# Design review of a minibinder against a Varibaculum peptidase dimerization domain-containing protein

Target, a peptidase dimerization domain-containing protein from Varibaculum: MSLYPGGALLGSEGFDVLLQGKGGHGSQPHTAVDPIVVGAAVVMRLQTIASRMTNPDTIAVVSVGEFNSGTIDNIIPDSARLLINTRFRDEETRAIIKEGIERIVHSEAQSSGAPEPTVKQLRCWSHHQ

Starting binder: MSFDEIADEAVADFIRDGYSLYDTPRLIEAFGVKLKSYGTYSSKERAKAYFALGRAFQRALNQ

The predicted pose of the binder on its target:
């Protein structure tokens, strides 16, 4: 069912994701967790939400607009940040997208041995436009 | 070569070599090896490169 009057408008929702790294010991670099690599895995898995997880007859867009991490140093950075934009026609699709993002972010961090990530939902305030 | 060109080449080679595009851990590892063959990169540059890999992955997934 559409969330919006008229049924033609798309909903929009943003997510600010912070992935944590884990520095390795100098003599044991295999214990390090590189948040850039975790972020790459997240970005790739996010592509499956619209293509595999939602009804193909509806509009579902998941787009990573920013992927920022690191400094000019060669050291593994402390964190990586993803800004994700989503668009959907109804609440069912929104819920599938939101649950998909949260599941993917947490599972990729967990499987990589990374610290707990954060997923912060951003709101668009429509009367500001 | 731009990071997008390197990433597209890495994805194309991966598919040509018979790997599943969904074997993303292997793709990420293969990309890391390929990226090192072009030089030494800061963590900031690596983030840009891996973002380009995400774009290349999406292009391949849509074909």
């Amino acid at each position: 069912m559409s969330l919006y009057p008229g049924g033609a408008l798309l909903g929009s929702e943003g997510f600010d994701v912070l992935l944590q790294g884990k520095g390795g010991h100098g003599s044991q670099p295999h214990t390090a967790v590189d948040p850039i690599v975790v972020g790459a895995a997240v970005v790739m898995r996010l592509q499956t939400i619209a293509s595999r997880m939602t009804n193909p007859d509806t509009i579902a867009v998941v787009s990573v607009g920013e992927f920022n991490s690191g400094t000019i140093d060669n050291i593994i950075p402390d964190s990586a940040r993803l800004l994700i934009n989503t668009r959907f026609r109804d609440e069912e699709t929104r819920a599938i997208i939101k649950e998909g993002i949260e599941r993917i972010v947490h599972s990729e961090a967990q499987s990589s041995g990374a610290p707990e990530p954060t997923v912060k939902q951003l709101r668009c305030w429509s009367h500001h436009q | 070569m731009s990071f997008d060109e390197i990433a597209d080449e890495a994805v194309a080679d991966f598919i040509r070599d018979g790997y599943s595009l969904y074997d993303t851990p292997r793709l990420i590892e293969a990309f890391g090896v390929k990226l090192k063959s072009y030089g030494t990169y800061s963590s900031k540059e690596r983030a840009k490169a891996y973002f380009a890999l995400g774009r290349a992955f999406q292009r391949a997934l849509n074909q």

Nothing here was measured; every structure and outcome is a computed prediction.

1. Due to Thr40Gly and Tyr50Met in the binder, the predicted interaction was severely undermined, and the starting design was kept. Tyr50, on binder helix 3, had rested against target Ile36 and Ala40, while loop residue Thr40 had no stable contact. The variant found no reliable binding position; flexible methionine may have replaced the broad ring poorly, or glycine may have loosened the loop.

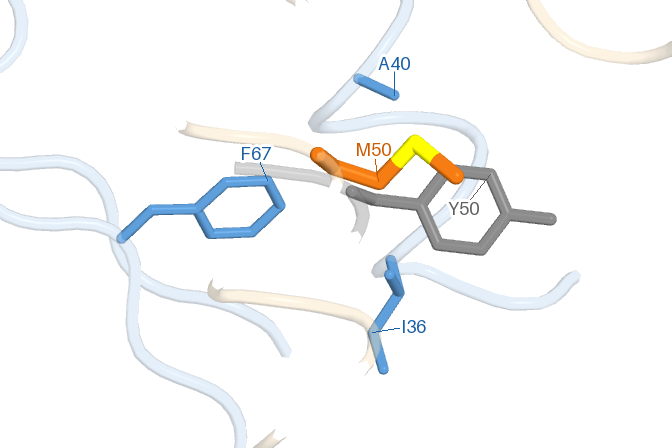
Binder Tyr50Met, old side chain gray and new orange, with target Ile36, Ala40 and Phe67 in blue. Dashes in these pictures mark polar contacts in a single prediction; the discussion ignores those that don't recur across predictions.

2. The Ile28Val, Phe57Trp variant was compared with the best design so far, and its predicted binding was judged far worse. Ile28, on binder helix 2, had fitted against target Ala40, Ala41 and Met44, and binder Phe57 against target Met44 and Gln47. One hydrophobic side chain shrank and the other grew, but without a dependable model neither could be singled out.

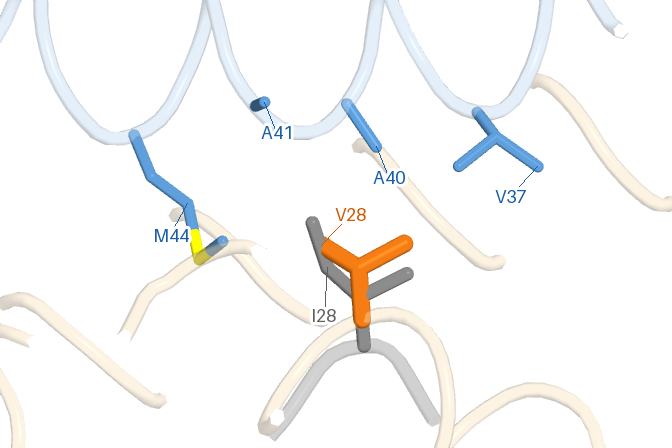
Binder Ile28Val with target Val37, Ala40, Ala41 and Met44.

3. The Ser42Thr, Arg46His, Tyr50Leu mutant was expected to bind far less avidly than the best design so far. Binder Ser42 had touched target Ile72, and binder Arg46 had formed a salt bridge with target Asp34 while lying against Ile36. The new contacts were uncertain, but histidine, shorter and mostly neutral, would probably lose that bridge, and leucine would cover less surface than tyrosine.

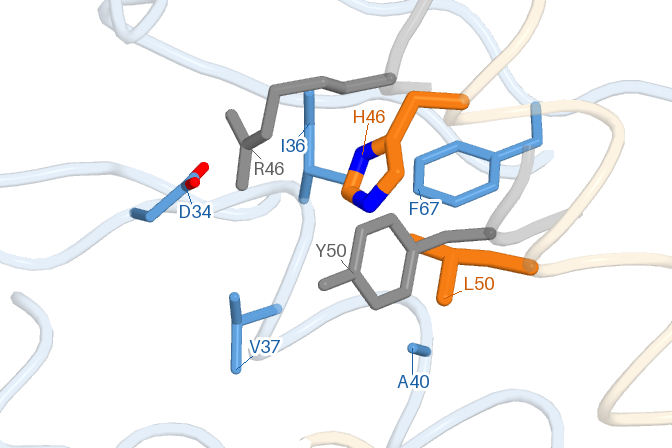
Binder Tyr50Leu and Arg46His with target Asp34, Ile36 and Ala40.

4. Taken as a pair, Phe57Glu and Gln58Glu were predicted to make binding much less tight. Binder Gln58 had hydrogen-bonded to target Gln47, which binder Phe57 also touched. No convincing complex emerged, plausibly because placing negative charges near the nonpolar target Met44 carries a desolvation cost.

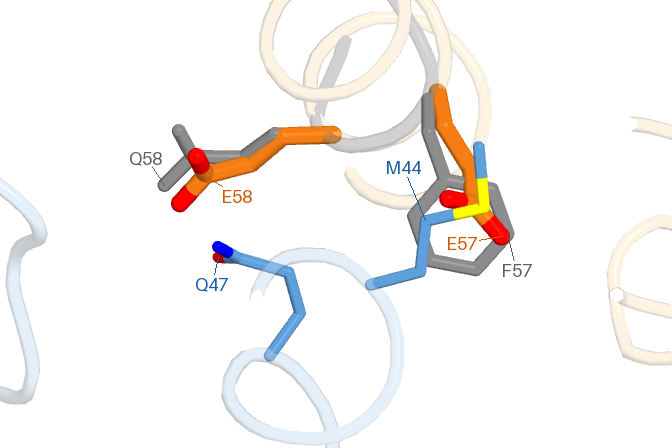
Binder Phe57Glu and Gln58Glu, overlaid on the earlier pose, with target Met44 and Gln47.

5. Following Phe14Trp, Gly54Ile and Phe57His, the complex was predicted to be far less stable, and its geometry was unresolved. Binder Phe14 had made no lasting target contact, and Gly54 had only grazed target Val43. Isoleucine may have crowded that spot, while histidine offered target Met44 a more polar ring.

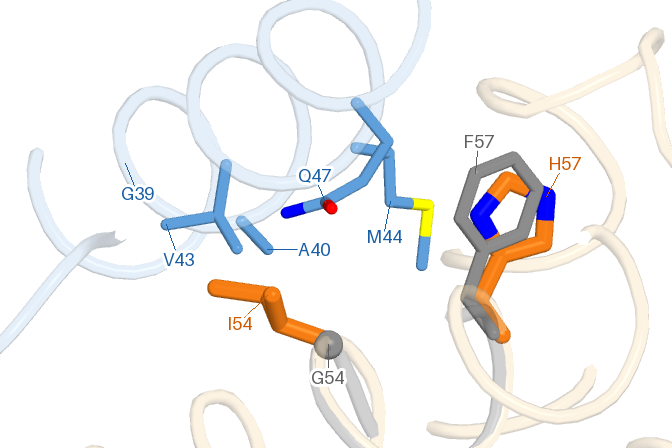
Binder Phe57His and Gly54Ile, overlaid on the earlier pose, with target Val43, Met44 and Gln47.

6. Arg46Lys with Leu61Lys seemed to diminish predicted affinity sharply, leaving the binder without a clear placement. Lysine kept the charge at binder position 46 but lacked arginine's forked group for pairing with target Asp34. The other swap put a charge where binder Leu61 had leaned on target Gln47, so either could have been responsible.

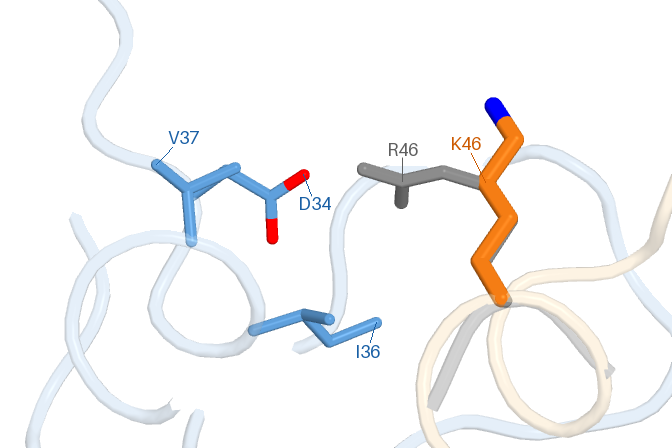
Binder Arg46Lys, overlaid on the earlier pose, with target Asp34, Ile36 and Val37.

7. Due to Ser37Arg and Gln58Met, the predicted interaction was reinforced, and both swaps were carried forward in the new best design so far. Binder position 37 had no consistent target contact before or after. Binder Met58 gave up the hydrogen bond to target Gln47 but still lay against it, suggesting that the bond was dispensable. The contacts did not explain the gain.

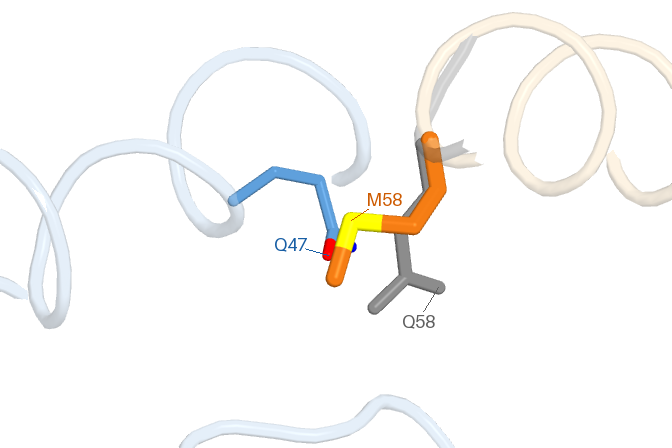
Binder Gln58Met with target Gln47.

8. The Tyr50Arg, Phe51Tyr, Phe57Gln variant was weighed against this new best, and its computed binding was judged far worse. Binder Phe51 had covered Val64, Glu66 and Phe67 on a target strand. Each swap made the binding face of helix 3 more polar, which may explain why no trustworthy arrangement appeared.

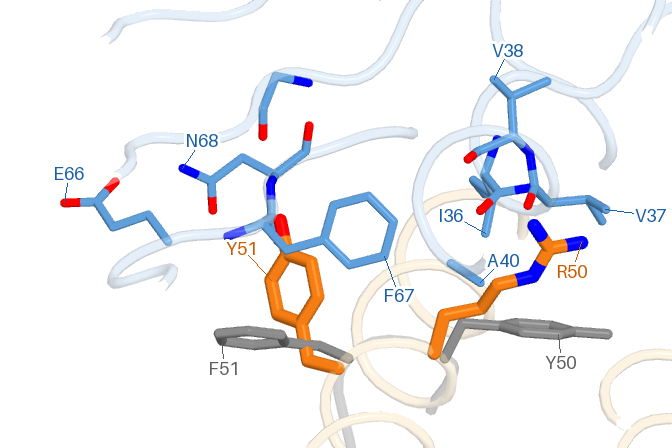
Binder Phe51Tyr and Tyr50Arg, overlaid on the earlier pose, with target Ile36, Ala40, Glu66 and Phe67.

9. The Tyr22Trp, Thr24Phe mutant was expected to bind much less avidly than the best design so far. Binder Tyr22 had touched and hydrogen-bonded to target Arg52, and binder Thr24 had sat against target Met44. The larger rings may not have fitted, though the model was too uncertain to show this.

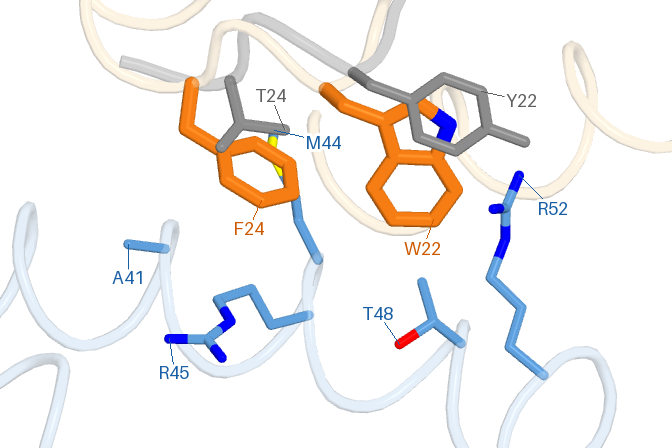
Binder Tyr22Trp and Thr24Phe, overlaid on the earlier pose, with target Met44, Thr48 and Arg52.

10. Taken together, Tyr22Asp, Tyr50Trp and Phe57Leu were predicted to loosen binding greatly. Aspartate could in principle have paired with target Arg52, but no credible complex formed. Tryptophan may have been too bulky over target Ile36 and Ala40, and leucine too small beside target Met44.

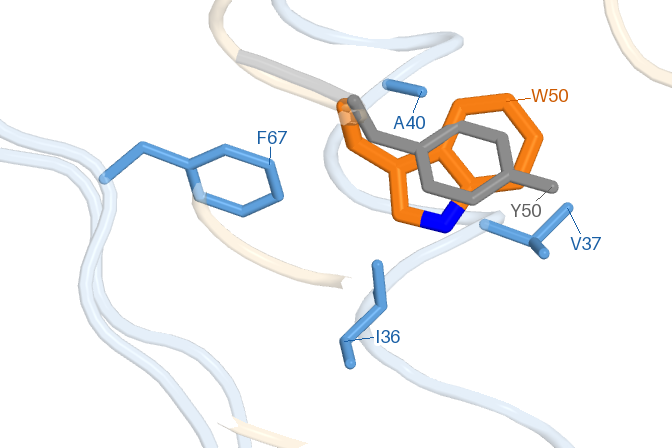
Binder Tyr50Trp, overlaid on the earlier pose, with target Ile36, Ala40 and Phe67.

11. Following Arg46Ala and Phe57Tyr, the modelled complex was far less stable and had no settled geometry. Alanine could not keep binder Arg46's salt bridge to target Asp34, and probably also lost its hydrogen bond to the backbone of target Ile75. Tyrosine's added hydroxyl near target Met44 may have contributed.

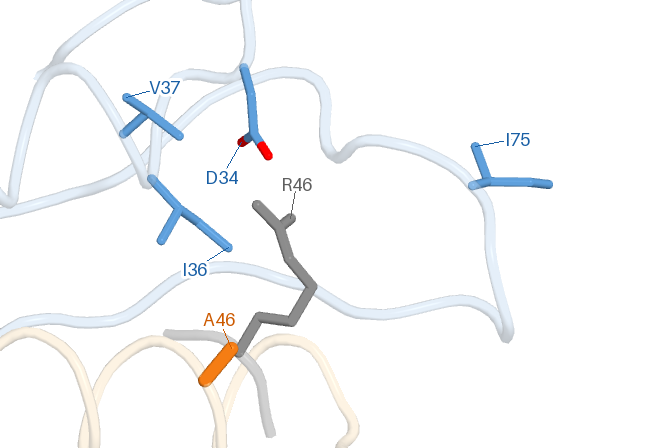
Binder Arg46Ala with target Asp34, Ile36 and Ile75.

12. Lys44Glu, Ala47Gln and Phe57Asn seemed to diminish computed affinity greatly, leaving the new contacts undefined. Binder Lys44 had held target Thr71 through packing and a backbone-to-backbone hydrogen bond, which glutamate could in principle retain. Binder Ala47 had nestled against target Ile36 and Ser69, where glutamine may have lacked room, and asparagine removed the ring beside target Met44.

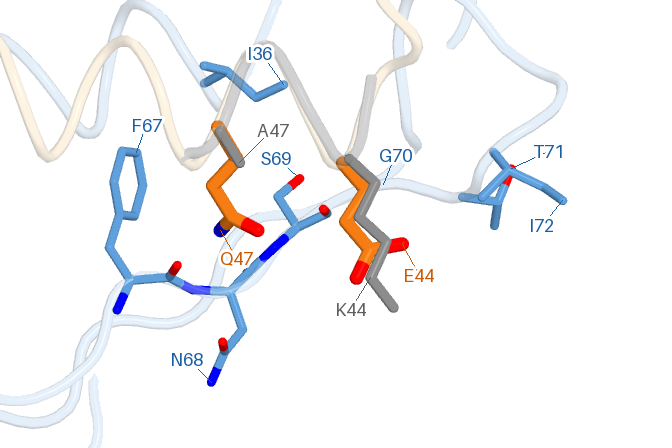
Binder Ala47Gln and Lys44Glu, overlaid on the earlier pose, with target Ile36, Ser69 and Thr71.

13. Due to Tyr22Phe, Ala47Gln and Leu53Ala, the predicted interaction was badly undermined, and the binder could not be placed reliably. Glutamine may again have crowded target Ile36 and Ser69. The other swaps removed a hydroxyl near target Arg52 and a leucine that had met target Met44, so the cause remained open.

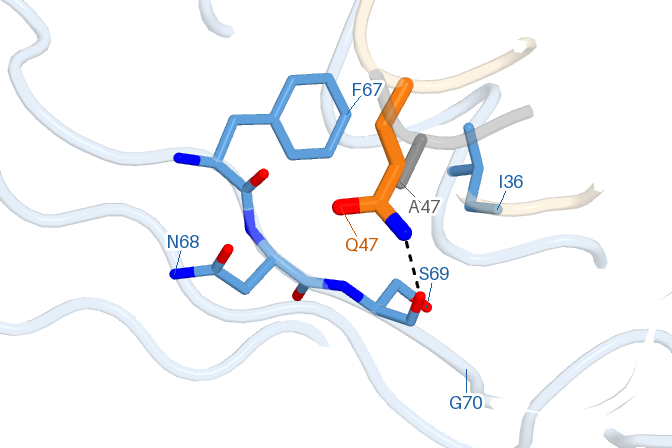
Binder Ala47Gln with target Ile36, Phe67 and Ser69.

14. The Ile28Ala, Lys44Ile, Tyr50Leu variant was set against the best design so far, and its predicted binding was judged far worse. Binder Ile28 and Tyr50 had converged on target Ala40, so shrinking both may have hollowed out the interface. With no firm placement, the effect of isoleucine near target Thr71 was unknown.

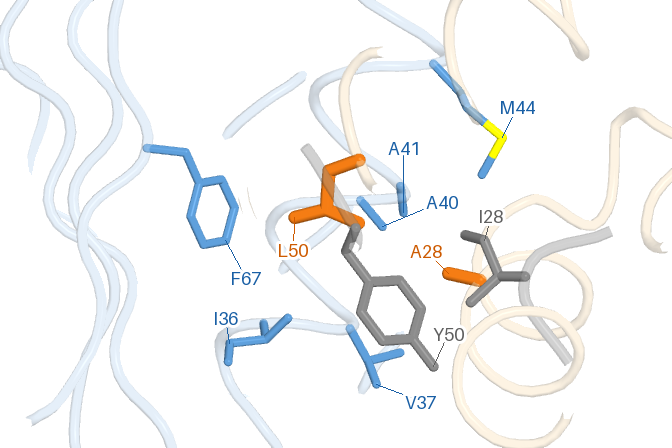
Binder Ile28Ala and Tyr50Leu with target Ile36, Ala40, Ala41 and Met44.

15. The Tyr22Glu, Phe57Asp mutant was expected to bind far less avidly, and it adopted no dependable orientation. Both swaps traded a binder ring for an acid. Any attraction to target Arg52 was apparently outweighed, perhaps by lost packing and a charge beside target Met44.

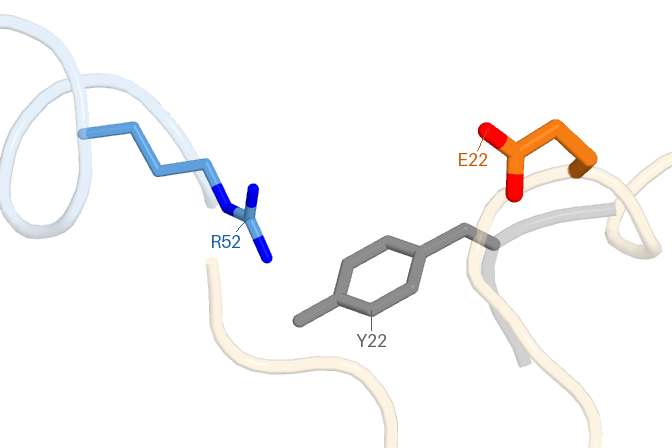
Binder Tyr22Glu, overlaid on the earlier pose, with target Arg52.

16. Taken as a whole, the Phe14Trp, Thr40Asp, Phe57Trp variant was predicted to bind more tightly, and all three swaps were carried forward. Binder Trp57 kept the contacts with target Met44 and Gln47 using a larger ring, binder Asp40 brushed target Asn74, and binder Trp14 made no lasting contact. Elsewhere, binder Ser42 gained a hydrogen bond to the backbone of target Thr71, while binder Leu27 eased away from target Met44. No single swap could be credited, but the result suggested that the tryptophans alone had not caused the losses in variants 2 and 5.

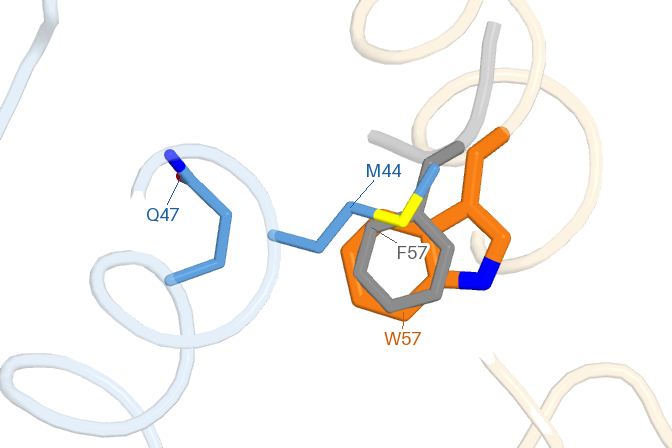
Binder Phe57Trp with target Met44 and Gln47.

17. Following Thr24Tyr and Phe51Met, the complex was predicted to be far less stable than with the best design so far. No clear binding mode remained. As in variant 9, a ring at binder position 24 may have crowded target Met44, while methionine lacked the flat face that had covered target Val64, Glu66 and Phe67.

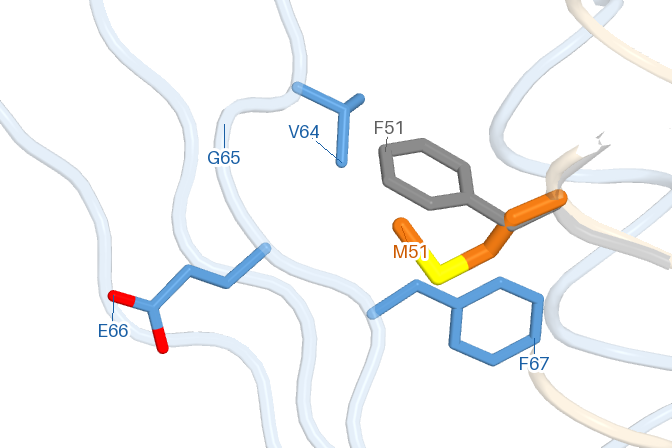
Binder Phe51Met, overlaid on the earlier pose, with target Val64, Gly65, Glu66 and Phe67.

18. Leu27Val, Ser42Phe and Met58Phe seemed to diminish predicted affinity steeply, and were not kept. Binder Val27 still only skimmed target Met44, and binder Phe58 still lay against target Gln47. Binder Phe42 reached target Asp73 as well as Ile72 but lost the hydrogen bond to the target Thr71 backbone. That loss was a plausible cause, though it was not isolated.

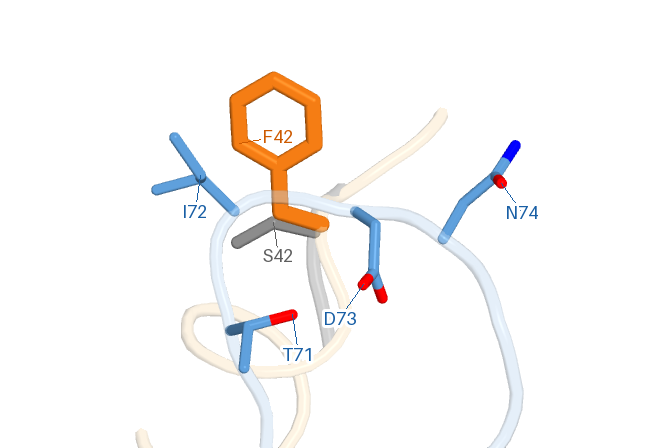
Binder Ser42Phe with target Thr71, Ile72, Asp73 and Asn74.

The best design overall was variant 16, carrying Phe14Trp, Ser37Arg, Thr40Asp, Phe57Trp and Gln58Met. Its complex was modelled with confidence, and its predicted binding was far better than that of the starting design.

Final binder: MSFDEIADEAVADWIRDGYSLYDTPRLIEAFGVKLKRYGDYSSKERAKAYFALGRAWMRALNQ

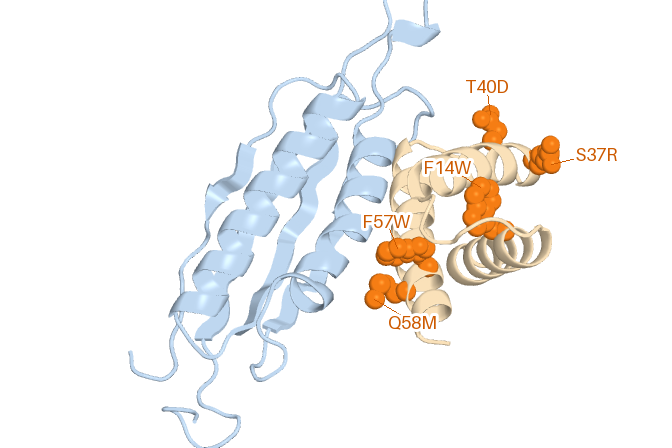
The final complex, target pale blue and binder pale orange, with side chains that differ from the start as orange spheres.

The predictions favored a largely hydrophobic binder face over the target helix bearing Ile36, Ala40 and Met44. The binder supplied it with compact Thr24 and Ala47, aliphatic Ile28 and Leu53, and aromatic Tyr50 and Trp57. Binder Phe51 covered the neighbouring target strand, and binder Met58 met target Gln47 without needing a hydrogen bond. They also favored polar anchors: binder Arg46 paired with target Asp34, and binder Ser42, Ser43 and Lys44 hydrogen-bonded to the target loop backbone at Thr71 and Asp73.

Variants fared poorly in the predictions when they put polar or charged side chains at binder position 57, added bulk at 24, 42, 47 or 54, trimmed 28 or 53, or replaced Arg46, Tyr50 or Phe51. Replacing binder Tyr22 also accompanied losses, although it was not among the final model's steady contacts. Every variant combined swaps, so each of these preferences remains an inference.